Designing a minibinder against oig-4

The target is oig-4, an immunoglobulin domain-containing protein from a protostome. Its site is a surface of beta strands and loops that mixes hydrophobic, polar and charged side chains.

Target sequence: MSFRLWGRCIFFFCFLLEAIDSRGGRRGGKGKGKSNLQFAQVAEFSLVQTVLSDNRSAQIITGSHFSQTYRLGYKLLIICKARGDPRPTIKWYKEGAEIQPKASIHYYEKPIENDTIWSKLEVDPATMGDQGVYACVANNPHGVMAKNFKAEYTY

Starting binder, 87 residues long: SREEKLMEMVRIFARLVLRALREAGLEEEAREFQSLYDRIMNESLTKEEMKEVLDRMKEFLEKAPKGTKEARKARLAQPVVTEALKQ

Every structure and outcome here is an in silico prediction, computed rather than measured. Each design mutates the best binder so far, called the parent sequence, and is compared with it. Mutations are always in the binder, which initially meets the target mainly through helices 1 and 4.

What happens when M9L and K69S are made together? Met9, in helix 1, rests against the target's Val51, while Lys69, in helix 4, has no lasting contact. Predicted binding is unchanged, and the parent sequence stays. In a shifted pose, Leu9 meets the target's Val48 and Val51, and Ser69 remains free. One hydrophobic side chain seems to stand in for another.

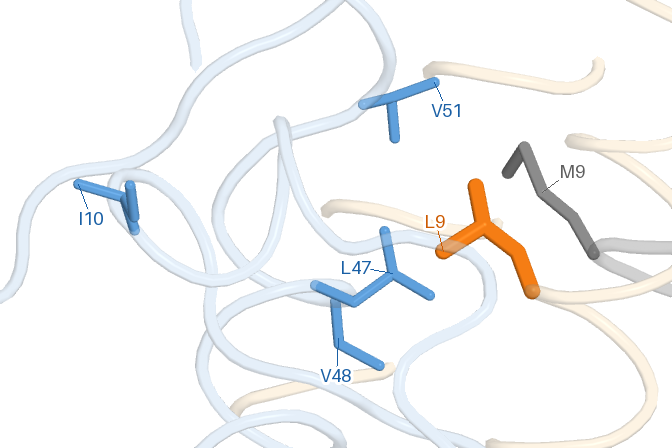
M9L near the target's Val48 and Val51, with the old side chain gray, the new one orange and target residues blue. Only one of the repeated predictions is pictured each time, with dashes for its possible hydrogen bonds; a bond that most other predictions lack is treated as absent in the text.

How does E83H fare? Glu83, in helix 4, hydrogen-bonds to the target's Tyr93, lies against Tyr93, Val137 and Asn139, and makes a backbone hydrogen bond to Asn139. The mutation is predicted to be very harmful, and no reliable pose emerges. Histidine probably cannot reproduce glutamate's reach and hydrogen-bonding geometry.

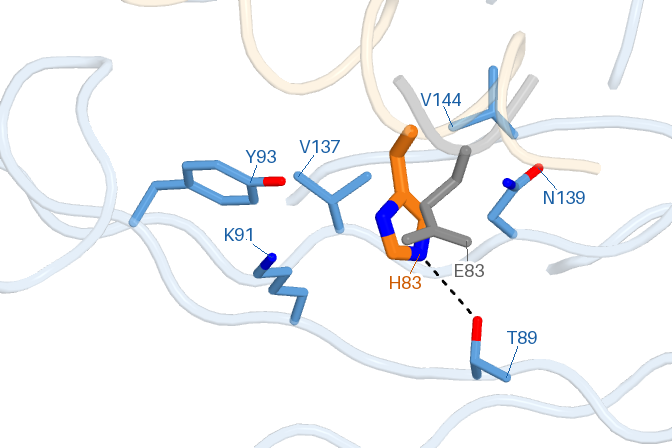
E83H with the target's Lys91, Tyr93, Val137 and Asn139.

What does A77F do? Ala77, in helix 4, makes no persistent target contact. The mutation is predicted to be harmless but brings no gain, so it is left behind. Phe77 reaches the target's Phe13, but the pose moves and the binder's Val80 loses the target's Gln49. One contact may simply offset the other.

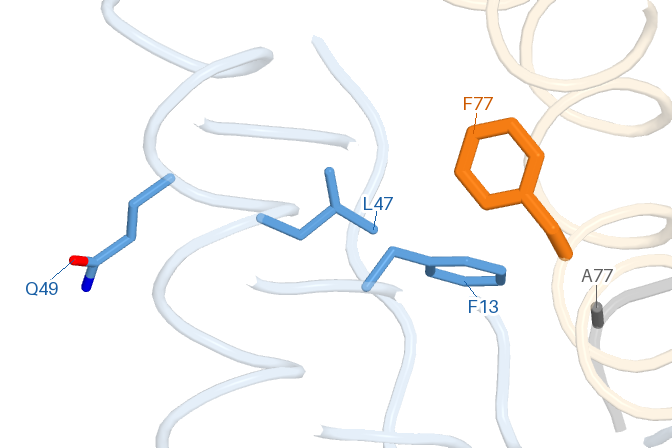
A77F with the target's Phe13, Leu47 and Gln49.

What about K5Q together with E83M? Lys5, in helix 1, leans on the target's Leu52, and Glu83 holds its hydrogen bonds to Tyr93 and Asn139. Predicted binding is sharply reduced, leaving no trustworthy pose. The two effects cannot be separated, but the histidine result makes position 83 the likelier cause, since methionine has no carboxylate to offer Tyr93.

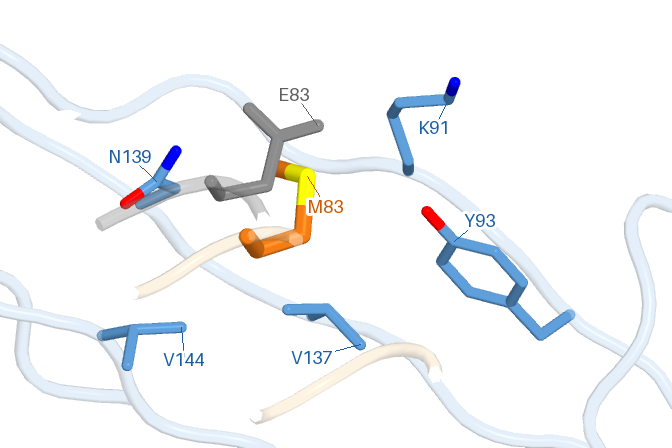
E83M with the target's Tyr93, Val137 and Asn139.

Does E4N make a difference? Glu4, in helix 1, has no regular partner on the target. Predicted binding holds level, and the parent sequence is retained. Asn4 finds no partner either, though the pose shifts and the binder's Lys5 leaves the target's Leu52. Neither this charge nor that contact appears essential.

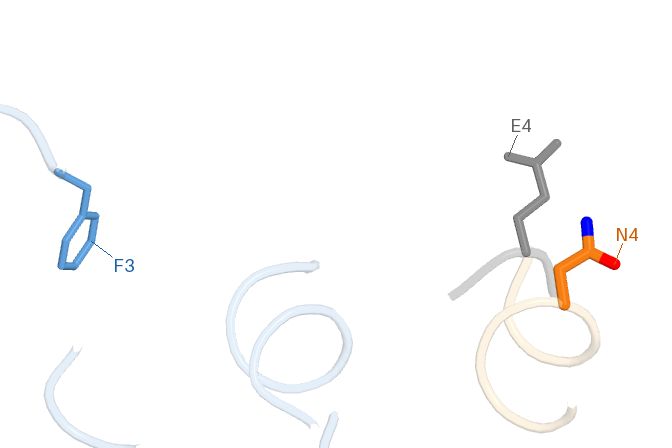
E4N with the target's Phe3.

What follows from R75L? Arg75, in helix 4, only grazes the target's Glu95 and Gly96. The mutation is predicted to be severely harmful, and the binder has no dependable placement. Such light contact hardly explains the size of the loss. Perhaps a positive charge suits the acidic Glu95 nearby in a way leucine cannot.

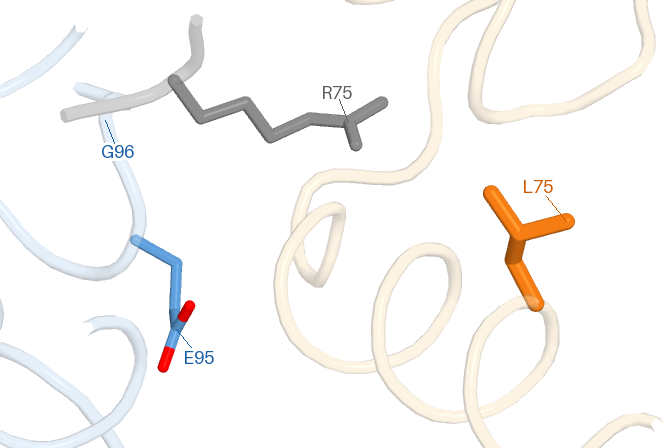
R75L laid onto the parent's pose, beside the target's Glu95 and Gly96.

How does the binder respond to E8M? Glu8, in helix 1, forms no stable target contact. Predicted binding is essentially unchanged, so the mutation is not kept. Met8 settles against the target's Phe13 and Leu52 as the pose adjusts. As with Phe77, extra hydrophobic contact around Phe13 seems to add little.

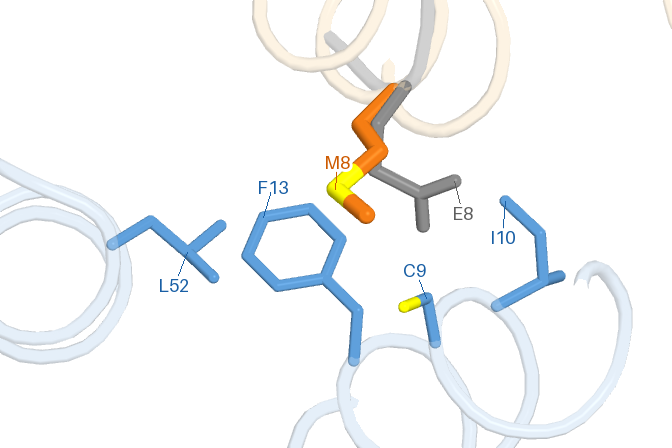
E8M, with the old binder laid onto the new pose, near the target's Phe13 and Leu52.

What does A77D bring? Ala77, again, has no lasting contact with the target. Predicted binding is greatly reduced, with no convincing pose. Because the much larger phenylalanine is tolerated, size is an unlikely cause. Aspartate may put a charge where water is scarce, or weaken the helix, which it favors far less than alanine does.

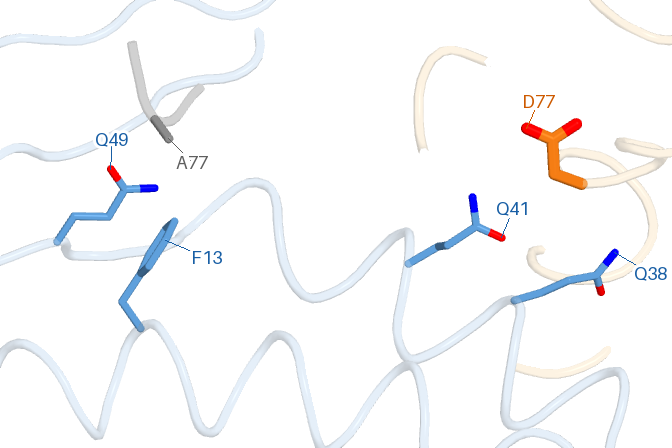
A77D laid onto the parent's pose, near the target's Phe13, Gln41 and Gln49.

What happens with M9A and I12A combined? Both sit in helix 1, where Met9 touches the target's Val51 and Ile12 has no consistent contact. Predicted binding is improved, and this design becomes the parent sequence. Ala9 just brushes the target's Leu47, and Ala12 stays out of contact. The pose shifts, so less bulk may let the binder seat better, but neither mutation can be credited alone.

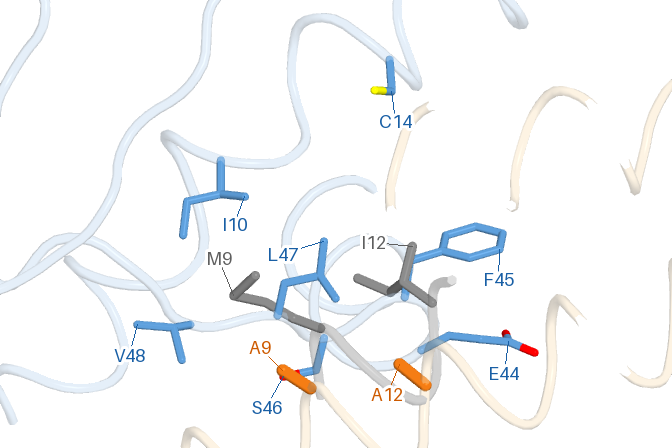
M9A and I12A with the target's Phe45, Leu47 and Val48.

How does E83Y fare in this background? Glu83 still hydrogen-bonds to the target's Tyr93, lies against Tyr93 and Val137, and keeps its backbone bond to Asn139. The mutation is predicted to be highly harmful, and no credible pose is found. Tyrosine can form hydrogen bonds, but like histidine and methionine it lacks the carboxylate that this spot appears to need.

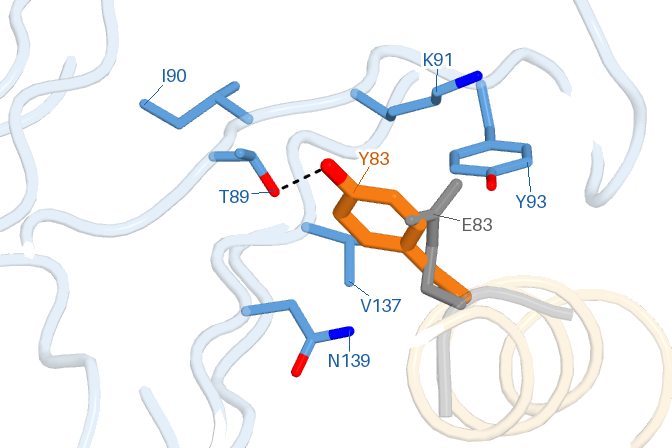
E83Y with the target's Lys91, Tyr93, Val137 and Asn139.

What is the effect of A12S? Ala12, in helix 1, has no regular target contact. The swap is predicted to be neutral, and alanine stays. Ser12 lightly touches the target's Leu47 in a shifted pose. A small side chain seems acceptable here with or without a hydroxyl.

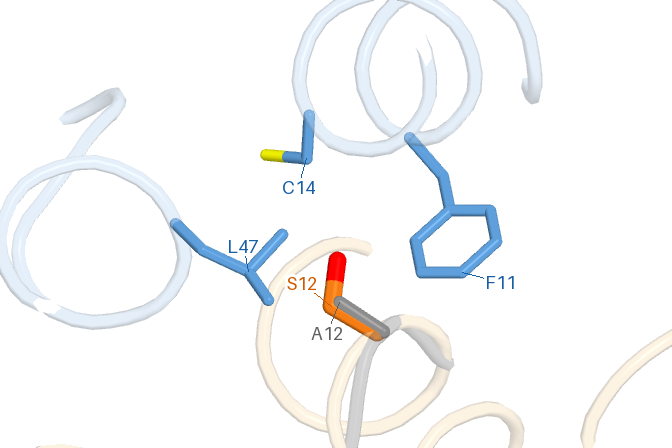
A12S, with the old binder laid onto the new pose, near the target's Cys14 and Leu47.

What comes of T82I? Thr82, in helix 4, skims the target's Tyr93. The mutation is predicted to be helpful and joins the parent sequence. The pose moves, yet Ile82 also only skims Tyr93, so the contacts do not explain the gain. Isoleucine may be a better neighbor for the aromatic ring, and it generally suits a helix better than threonine.

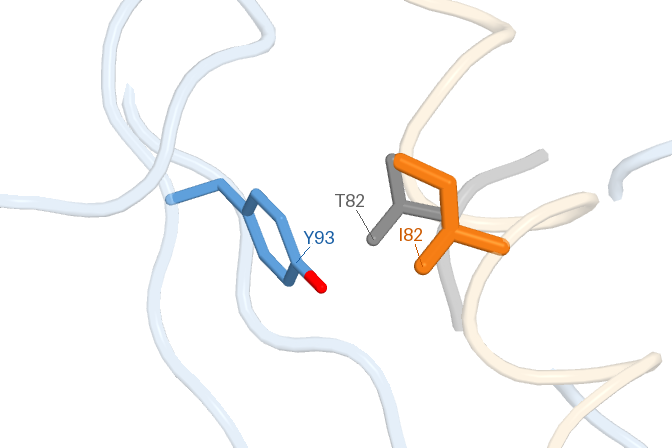
T82I beside the target's Tyr93.

How about L76F? Leu76, in helix 4, sits against the target's Glu95 and Val133. Predicted binding is reduced, so leucine remains. In the altered pose, Phe76 keeps Val133 and meets Phe45 in place of Glu95. The larger, rigid ring probably fits this surface less well.

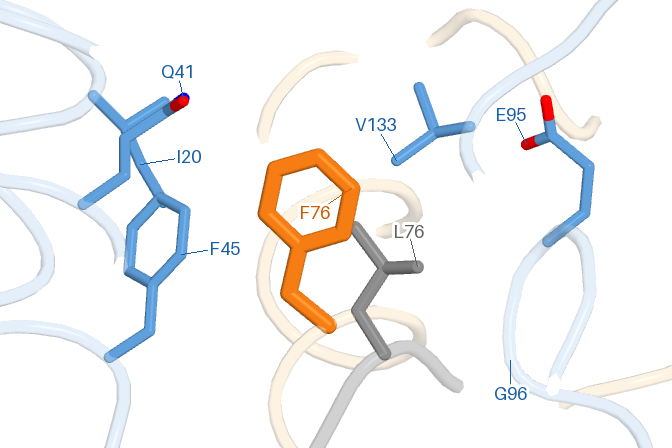
L76F with the target's Phe45, Glu95 and Val133.

What does P79A change? Pro79, within helix 4, presses against the target's Tyr93 and Gly96. Predicted binding is greatly improved, and the mutation is carried forward. Ala79 keeps only Tyr93, but the binder resettles. Its Lys66 and Arg75 now lie against the target's Glu95, and its Arg72 against Val133. Meanwhile the binder's Leu76 leaves Glu95 and Val133, and its Gln87 loosens from Asn139. Proline cannot donate a backbone hydrogen bond, so alanine may allow a more regular helix that lies better along the target.

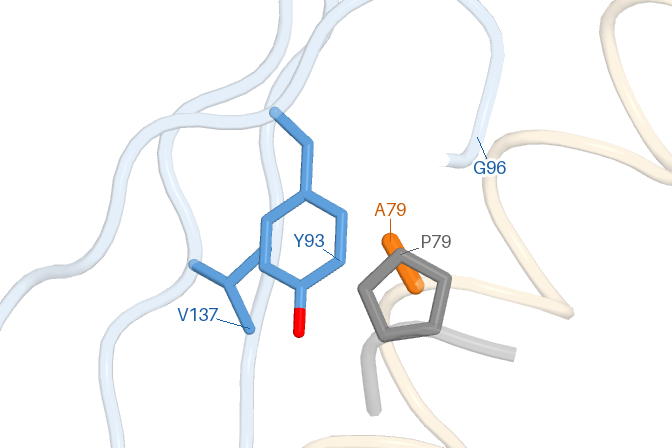
P79A with the target's Tyr93, Gly96 and Val137.

What happens when R72Q accompanies L76F? In helix 4, Arg72 rests on the target's Val133, and Leu76 now lies against Leu47, Ala146 and Asn148. The pair is predicted to be harmful and is dropped. As the pose shifts, Gln72 keeps Val133, while Phe76 trades Leu47 for Phe45, Ala135 and Lys147 and retains Ala146 and Asn148. Wider contact need not mean better fit. The earlier L76F result points to the ring, though losing arginine may also contribute.

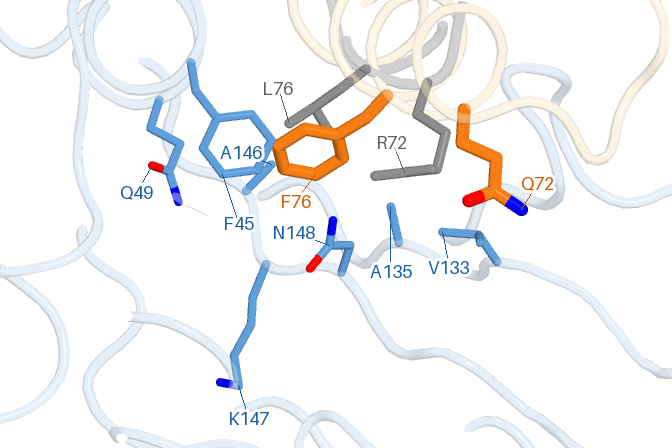
R72Q and L76F with the target's Phe45, Val133, Ala146 and Asn148.

What does Q87H do? Gln87, at the binder's C-terminus, lightly touches the target's Asn139, Asn140 and Pro141. Predicted binding is reduced, and glutamine is kept. His87 hydrogen-bonds to Asn139 in a shifted pose, so the contacts offer no clear reason for the loss. A flexible amide may adapt to this edge more easily than a ring.

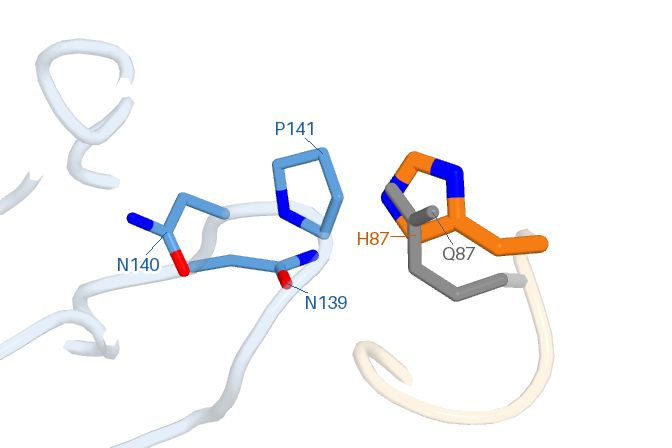
Q87H with the target's Asn139, Asn140 and Pro141.

The best design carries M9A, I12A, P79A and T82I. Its predicted binding is far better than that of the starting binder, and its interface is modelled with confidence.

Final sequence: SREEKLMEAVRAFARLVLRALREAGLEEEAREFQSLYDRIMNESLTKEEMKEVLDRMKEFLEKAPKGTKEARKARLAQAVVIEALKQ

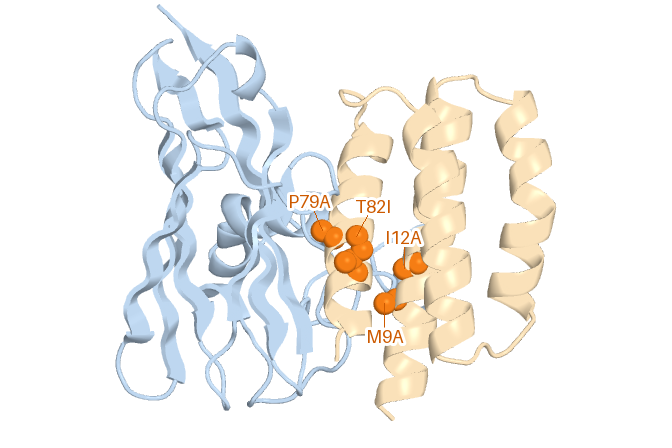
The final complex, with the target pale blue, the binder pale orange and the side chains that differ from the start as orange spheres.

The predictions favor a binder whose helix 4 carries the interface. They favor glutamate at binder position 83, hydrogen-bonded to the target's Tyr93 and through its backbone to Asn139, with alanine at 79 and isoleucine at 82 also against Tyr93. Arginine is preferred at 75, beside the target's Glu95 and Gly96, and leucine at 76, against Leu47, Ala146 and Asn148. In the final model, the binder's Gln78 hydrogen-bonds to the backbone of the target's Gly96, its Val80 covers Val144, and its Lys86 forms a salt bridge with Glu98, though none of these is tested by mutation. In helix 1, the binder's Arg2 and Lys5 rest on the target's Leu52, and small side chains at 9 and 12 are favored as a pair.

The predictions argue against replacing the binder's Glu83, and against leucine at 75, phenylalanine at 76, aspartate at 77, proline at 79 and histidine at 87. Reaching for the target's Phe13 with extra hydrophobic bulk brings no predicted gain.